The starting design was a 92-residue minibinder set against a DUF7683 domain-containing protein from Tellurirhabdus, with its third helix lying across the target's strands and neighboring loops. Every complex described here is a model, and every outcome is a prediction rather than a measurement.

Target sequence: MALDTEDPGPIQRVVSVFEKESSQFVKLIPLQHFSLEKYKATFDVPANDPSMHEFYEISPEHMPLFRDENIGFAFDEHIYYVECARIEKESSA

Starting binder sequence: SLLLKEKLVDEIMENIEKILKGTDDPSIKEFFTKLRKFFIENPASSLKDPEIRKKLRALLHFTNFVMSIYPMSEEVRSAAEKIEDDMKKLLQ

Structure prediction before any mutation:
């Protein structure tokens, strides 16, 4: 999402979860089996985001990518995105 | 109406500038710079396009995410809440 200008240092690929009705953030779920090539083949990744640093909404047709992830998708209640989180330093103001 | 949408976008842009001037947090600045770029690239008249609206909905979610994760002063939080409300109105 907001990572295009960052150094590609240590990052973690995650699923972000939001309540469908309220749009409230719920949680992040770390991805255990991320593959850039497989994910880029599945999502419509624009040319200016070749490393998938933006957010990408997960739909039911994407489920084969997540078969080995322990994620209980409930699309009637939640909206899900694949995105990046930084794992390194505690950035304080 | 287009006039209402233009007003909402203008208010969003004003509040984005308040946030960018009011915070030193690089993650907050990075997100709201991206949100500003979205509205520069997608004028109010384009917000009827379903693909643009899908991106707007994602940006609404990530506005809420940023507000939930990163500490904000009262001034910055108030501006972010207004942005969130206005984006919801654009999506109605």
């Amino acid at each position: 999402m907001a990572l295009d200008t960052e150094d590609p240092g240590p990052i973690q690929r995650v699923v972000s979860v939001f309540e469908k009705e309220s749009s409230q953030f719920v949680k992040l779920i770390p991805l255990q089996h991320f593959s850039l090539e497989k994910y880029k083949a599945t999502f419509d990744v624009p040319a200016n985001d070749p490393s998938m640093h933006e957010f990408y909404e997960i739909s039911p047709e994407h489920m084969p990518l997540f078969r080995d992830e322990n994620i209980g998708f409930a699309f009637d209640e939640h909206i899900y995105y694949v995105e990046c989180a930084r794992i390194e330093k505690e950035s304080s103001a | 109406s287009l006039l209402l949408k233009e007003k909402l976008v203008d208010e969003i842009m004003e509040n984005i500038e308040k946030i960018l001037k009011g915070t030193d947090d690089p993650s907050i600045k990075e997100f709201f710079t991206k949100l500003r770029k979205f509205f520069i690239e997608n004028p109010a008249s384009s917000l009827k396009d379903p693909e643009i609206r899908k991106k707007l909905r994602a940006l609404l979610h990530f506005t809420n995410f940023v507000m939930s994760i990163y500490p904000m002063s009262e001034e910055v939080r108030s501006a972010a809440e207004k942005i969130e409300d206005d984006m919801k109105k654009l999506l109605q």

On helix 3, the binder's H61 reached target residues F18, S23, I79 and Y81, donating or accepting a hydrogen bond with Y81. Next to it, F62 lay among the target's S16, F18, F55, Y81 and E83, while F65 met F18, F25 and L28. The binder's N64 hydrogen-bonded to the backbone of target F25, and S68 and I69 rested against that same residue. From helix 2, K34 formed a salt bridge with the target's E54.

Each mutant was made from, and compared with, the best design up to that point, called the working design.

## Mutant 1: K34R

K34R, on helix 2, was predicted to leave binding about the same. Arginine preserved the salt bridge to the target's E54 and also leaned against target F55. Either positive side chain apparently suited this spot, and the mutation was not kept.

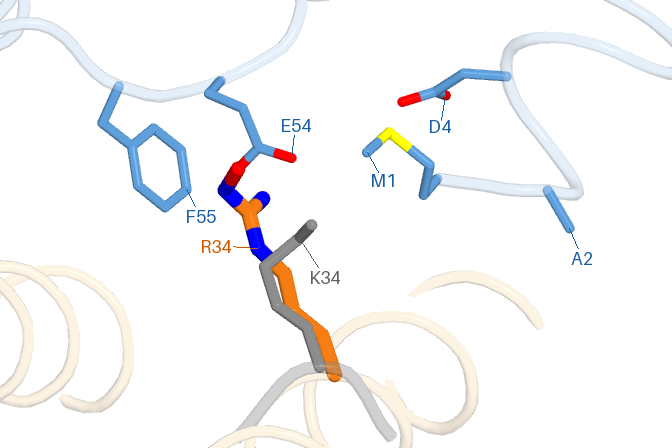
K34R near target residues E54 and F55, with the old side chain in gray, the new one in orange and the target's residues in blue. Dashes in these pictures mark polar contacts in a single prediction; the text goes by what most predictions agree on, which may be fewer bonds.

## Mutant 2: P26Y, E30W, F31S

Combining P26Y, E30W and F31S on helix 2 gave a predicted loss. None of the original residues had a lasting contact with the target. Now Y26 reached the target's T5 and R86, and W30 reached P8, H53 and C84, while S31 stayed clear.

The binder shifted, however. It picked up contacts from S27 and K34, but its D25 came near the like-charged target E88, L60 left target S23, and F62 lost target F18 and Y81. New contacts at the edge may have come at the expense of central ones.

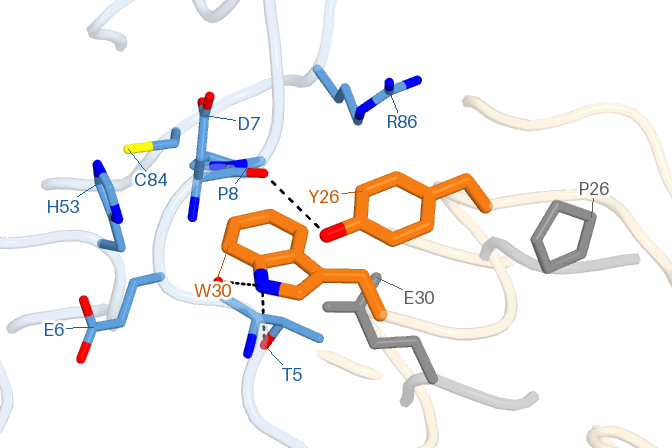
E30W and P26Y with target residues including T5, P8, H53, C84 and R86.

## Mutant 3: P26K, F31Y, F65W

P26K, F31Y and F65W together were computed to be strongly unfavorable. K26 found no partner, and Y31 touched the target's M1. On helix 3, W65 retained the phenylalanine's contacts with target F18, F25 and L28 and added E83, while the binder's S68 came away from F25. The larger ring may have crowded the interface, but its effect could not be separated from those of the other mutations.

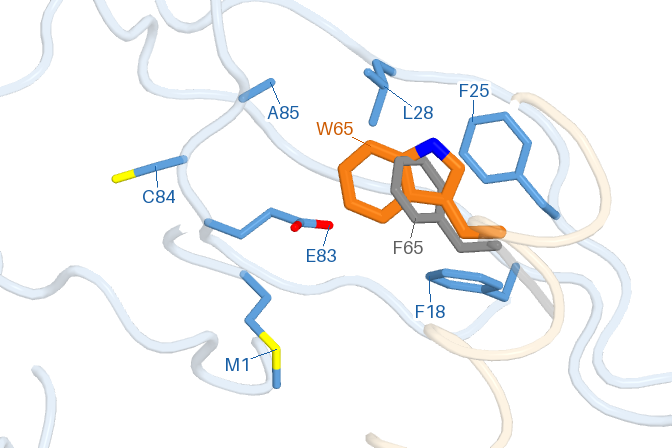
F65W among target residues F18, F25, L28 and E83.

## Mutant 4: A58R

The predicted effect of A58R, on helix 3, was negative. Arginine touched the same target residues as alanine, F55 and Y81, and gained no salt bridge. The contacts alone do not explain the loss, though a long, charged side chain may be hard to accommodate where a methyl group already reaches both rings.

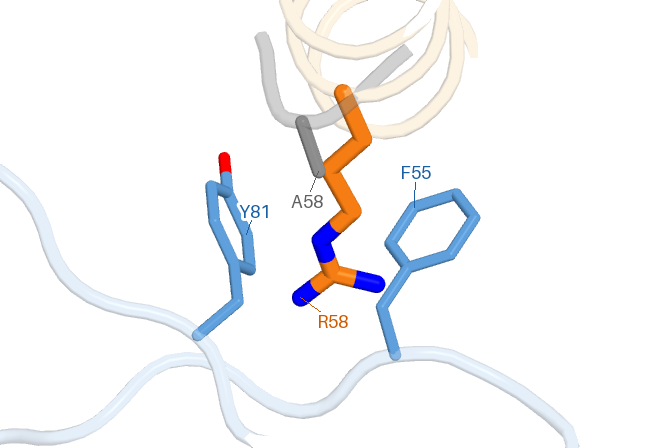
A58R beside the target's F55 and Y81.

## Mutant 5: F31Y, F65V, S68R

A large predicted loss followed from F31Y, F65V and S68R. Previously, the binder's F65 and S68 had both touched target F25, with F65 also reaching F18 and L28. The mutant could not be placed on the target with any confidence, so there were no reliable new contacts to interpret and no way to single out a cause.

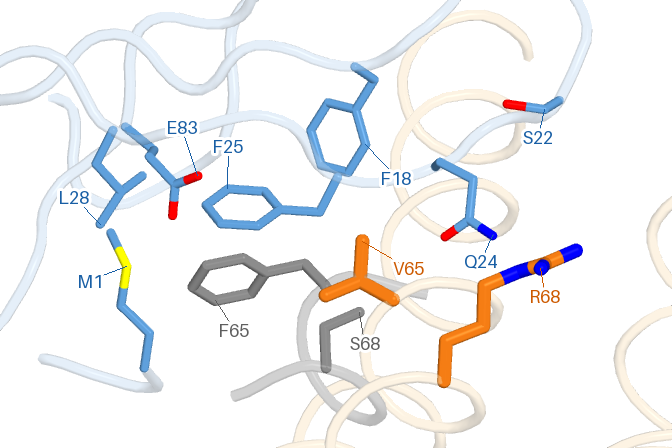
F65V and S68R with target residues including F18, Q24, F25 and L28.

## Mutant 6: E30D, H61Y, F65S

E30D, H61Y and F65S were predicted to be harmless as a set, with no real gain. D30 formed a salt bridge with the target's R86, which E30 had not done. Y61 kept the histidine's neighbors but lost its hydrogen bond to target Y81. S65 still touched target F18 and F25, and the binder's I69 took over the contact with L28.

Gains and losses may have canceled, and the working design stayed as it was. Still, the result suggested that position 65 did not strictly need an aromatic ring.

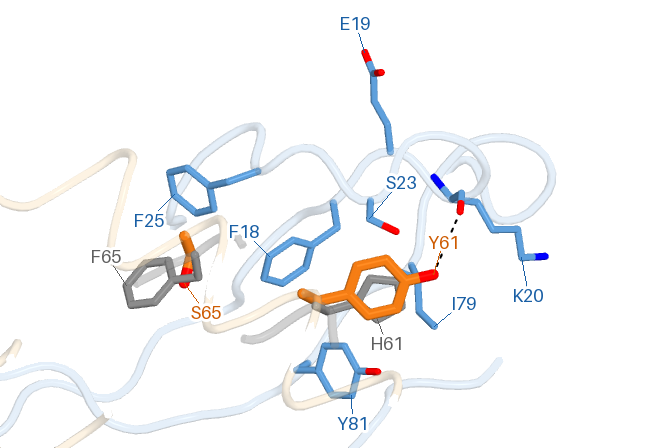
H61Y and F65S with target residues including F18, S23, F25, I79 and Y81.

## Mutant 7: A58V, F65H, E84D

The trio of A58V, F65H and E84D was predicted to diminish binding sharply. V58 stayed against the target's F55 and Y81, while H65 kept F18 and F25 but lost L28. On helix 4, D84 gave up the glutamate's faint contact with target Q24. The binder's N64 also lost its hydrogen bond to the backbone of target F25, so helix 3 may have sat less snugly, though no single mutation could be blamed.

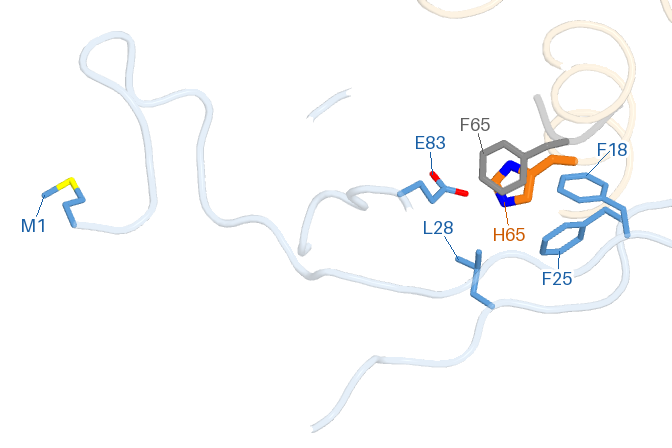
F65H near target residues F18, F25, L28 and E83.

## Mutant 8: L60Y

With L60Y, on helix 3, predicted binding was essentially unchanged. Tyrosine rested on the target's S23 as leucine had and found no further partner. The position seemed to have room for a larger side chain, but the mutant was not adopted.

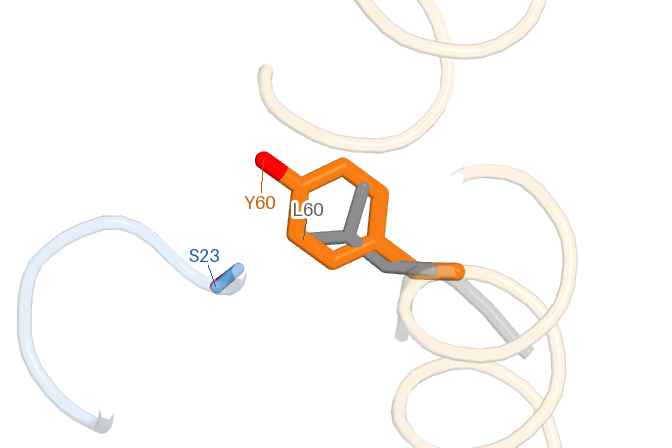
L60Y next to the target's S23.

## Mutant 9: D25I

D25I, in a binder loop, was computed to be neutral. Neither aspartate nor isoleucine made a persistent contact with the target, which probably explains why trading a charge for a hydrophobic group mattered so little.

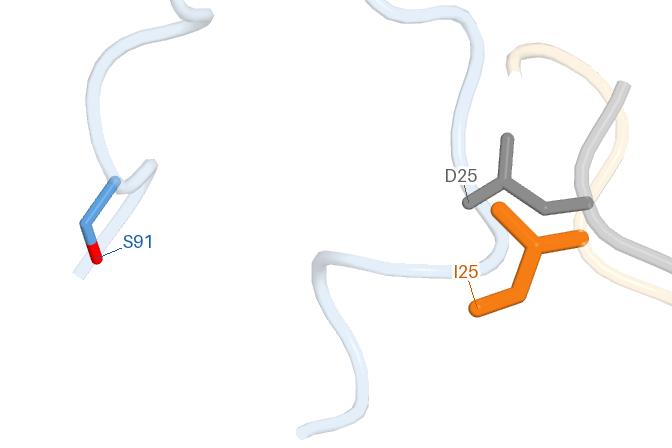
D25I shown with the target's S91.

## Mutant 10: F31W, L59K, I69V

F31W, L59K and I69V were predicted to be very harmful in combination. W31 reached the target's F55, but K59 no longer touched that ring as leucine had, and V69 lost the isoleucine's contact with target F25. The disturbance spread along helix 3: F62 parted from target F18 and Y81, and S68 from F25. This loss of hydrophobic contact across the site was a likely cause, whichever mutations set it off.

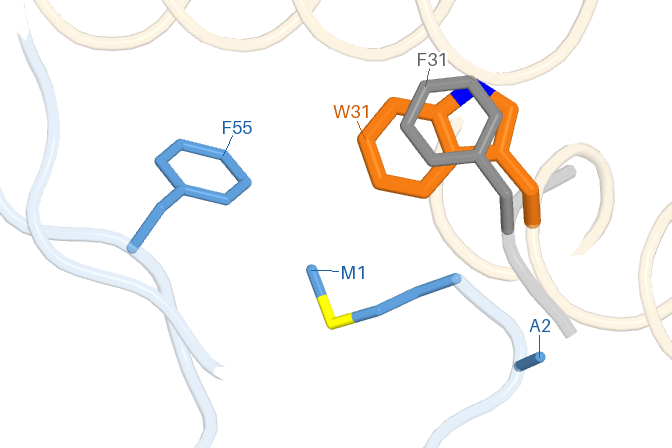
F31W with target residues M1, A2 and F55.

## Mutant 11: F62Y

F62Y alone produced a large predicted loss. Phenylalanine had touched the target's S16, F18, F55, Y81 and E83, whereas tyrosine kept only F55 and E83. The two side chains differ by just a hydroxyl group, which suggests a closely fitted, largely hydrophobic pocket with little tolerance for an added polar group.

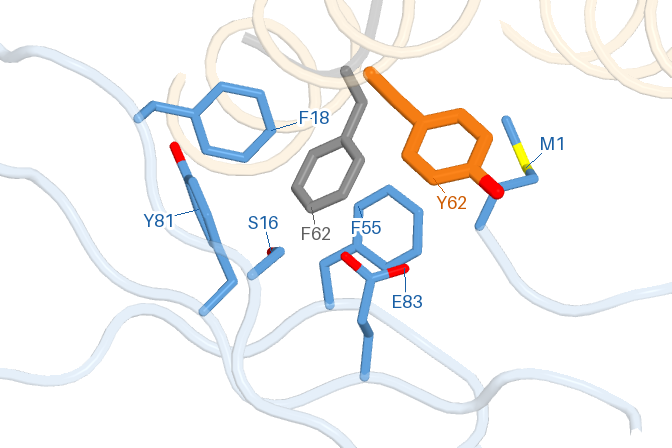
F62Y among target residues S16, F18, F55, Y81 and E83.

## Mutant 12: F31Y

On its own, F31Y was computed to be unfavorable. Neither residue held a stable contact with the target, so the interface offers no direct explanation. The phenylalanine may help support the binder's own helices. This mutation could also have contributed to the predicted losses in mutants 3 and 5.

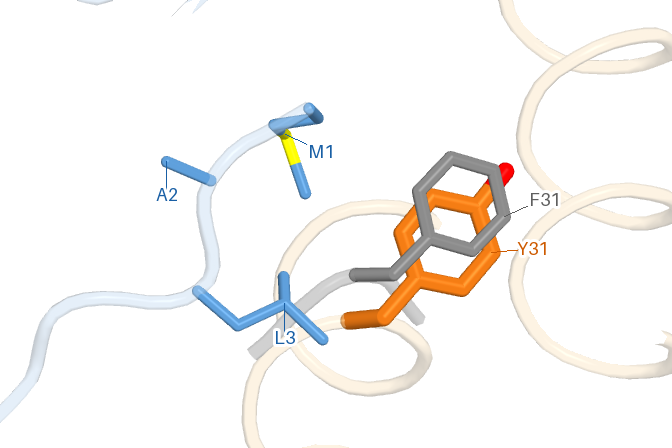
F31Y shown with the target's M1, A2 and L3.

## Mutant 13: S27Y

S27Y, on helix 2, made little predicted difference. Tyrosine reached the target's R86 and E88, which serine had not. Laying a ring against these charged, probably exposed side chains seemed to add little, and the working design was retained.

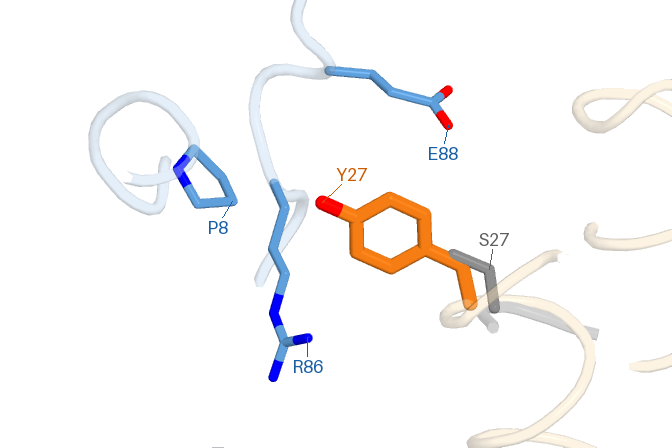
S27Y near target residues P8, R86 and E88.

## Mutant 14: F62H, N64G, F65W

For F62H, N64G and F65W, all on helix 3, the predicted effect was negative. H62 hydrogen-bonded to the target's E83 and kept the phenylalanine's other partners except S16. G64 lost both the contact with target Q24 and the hydrogen bond to the F25 backbone, and W65 held F25 and L28 but not F18.

The binder also moved, taking L60 off target S23 and S68 off F25. The new hydrogen bond apparently could not offset all this, and glycine may additionally have loosened the helix.

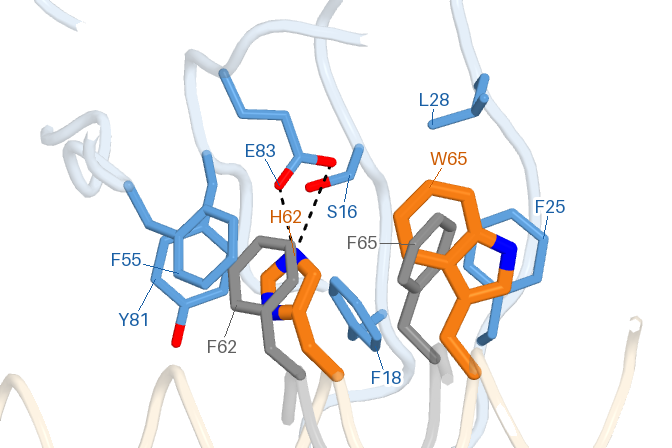
F62H and F65W with target residues including F18, F25, L28, F55, Y81 and E83.

## Mutant 15: E30V

E30V was predicted to be neither helpful nor harmful. Valine touched the target's L3, where glutamate had no regular partner. A small hydrophobic contact at the rim was seemingly too little to matter, and it was not carried forward.

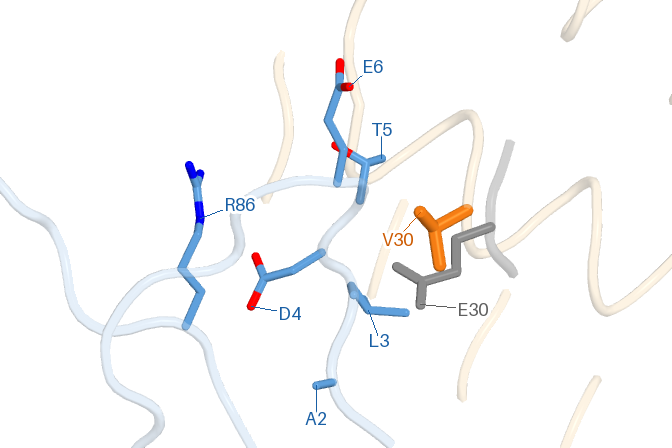
E30V near target residues including L3, T5 and R86.

## Mutant 16: K54L, K55E, L59E

K54L, K55E and L59E, on helix 3, were predicted to weaken binding greatly. In the working design, K54 had only grazed the target's E57, K55 had no partner, and L59 lay against target F55. No dependable arrangement of the mutant complex emerged. Removing two lysines and adding two glutamates may have been a poor match for a surface bearing target E54 and E57, and replacing the leucine may have cost hydrophobic contact too.

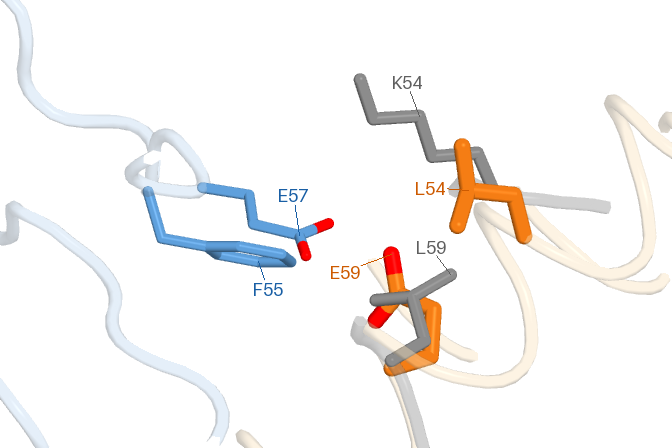
L59E and K54L with the target's F55 and E57.

## Mutant 17: F65K

F65K was predicted to boost binding substantially. Lysine preserved the phenylalanine's contacts with the target's F18, F25 and L28 and added a salt bridge to E83.

Its chemistry offers a likely reason: the hydrocarbon stretch can lie along hydrophobic residues while the charged tip reaches an acid beside them. The tryptophan, valine, serine and histidine tried here, always with other mutations, had not formed that salt bridge. This mutant became the working design.

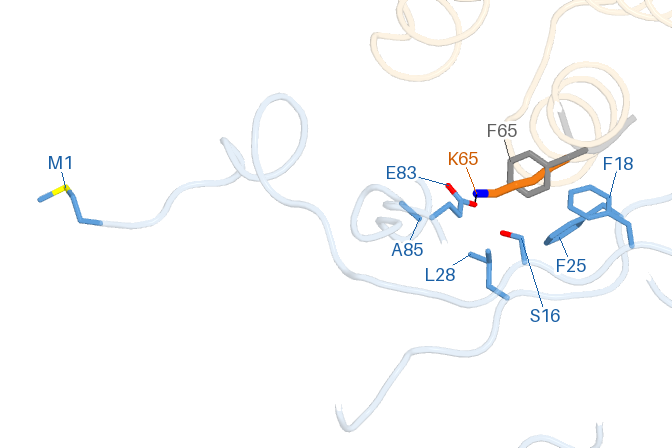
F65K among target residues S16, F18, F25, L28 and E83.

## Mutant 18: K34R, L60Y, I69V

Adding K34R, L60Y and I69V to the K65 design brought a further predicted gain. R34 lay against the target's F55 and gave up the lysine's salt bridge to E54. Y60 stayed on target S23, and V69 on F25. Meanwhile, the binder's K65 gained a hydrogen bond to target S16.

K34R and L60Y had each been neutral in the starting design, and I69V had never been tested alone, so the credit belongs to the group. Together they may have let helix 3 settle in a way that suited K65. All three were kept.

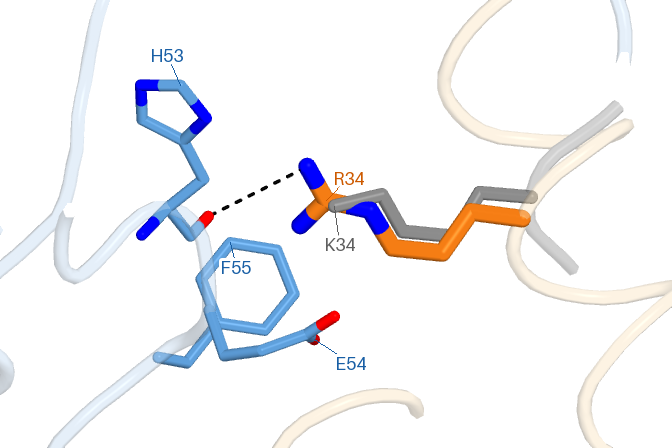
K34R near target residues H53, E54 and F55.

## The final design

Mutant 18 was the best design overall, carrying K34R, L60Y, F65K and I69V. It was predicted to bind far better than the start, and its interface was modeled with confidence. In this complex, the binder's F31 also touched target F55, while K65 no longer reached L28.

Final binder sequence: SLLLKEKLVDEIMENIEKILKGTDDPSIKEFFTRLRKFFIENPASSLKDPEIRKKLRALYHFTNKVMSVYPMSEEVRSAAEKIEDDMKKLLQ

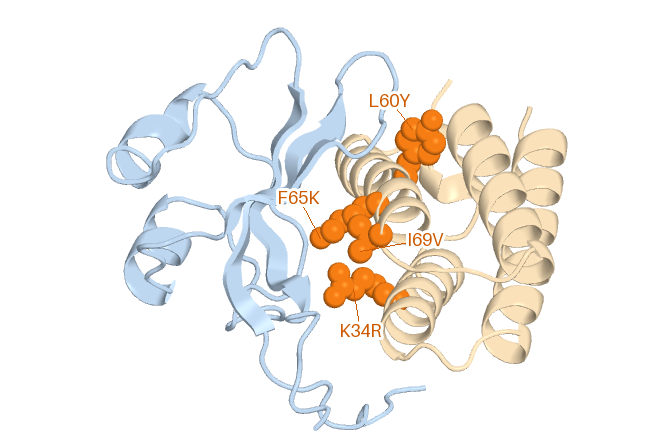
The whole final complex, with the target in pale blue, the binder in pale orange and the side chains that differ from the start as orange spheres.

## What this target wants from a binder

The predictions favor a helix laid across the target's aromatic residues F18, F25, F55 and Y81. The clearest preferences were for phenylalanine at binder position 62, in the pocket among F18, F55 and Y81, and lysine at 65, lying along F18 and F25 with its tip reaching E83 and S16.

Around these, the best model kept a small A58 and a hydrophobic L59 against target F55, H61 hydrogen-bonded to target Y81, and N64 bonded to the backbone of target F25, with S68 and V69 against that ring. Apart from A58, none of these was varied alone, so their individual importance is less certain. Binder position 34 accepted lysine or arginine, and position 60 leucine or tyrosine.

The predictions argue against tyrosine at binder positions 62 or 31 and arginine at 58. Every mutant that replaced F31 or put a charge at 59 fared worse, although the latter always carried other mutations. Extra contacts at the rim, from binder positions 27 and 30, brought no predicted benefit. The largest computed gain came from keeping the central hydrophobic contacts while pairing a positive charge with the target's nearby E83.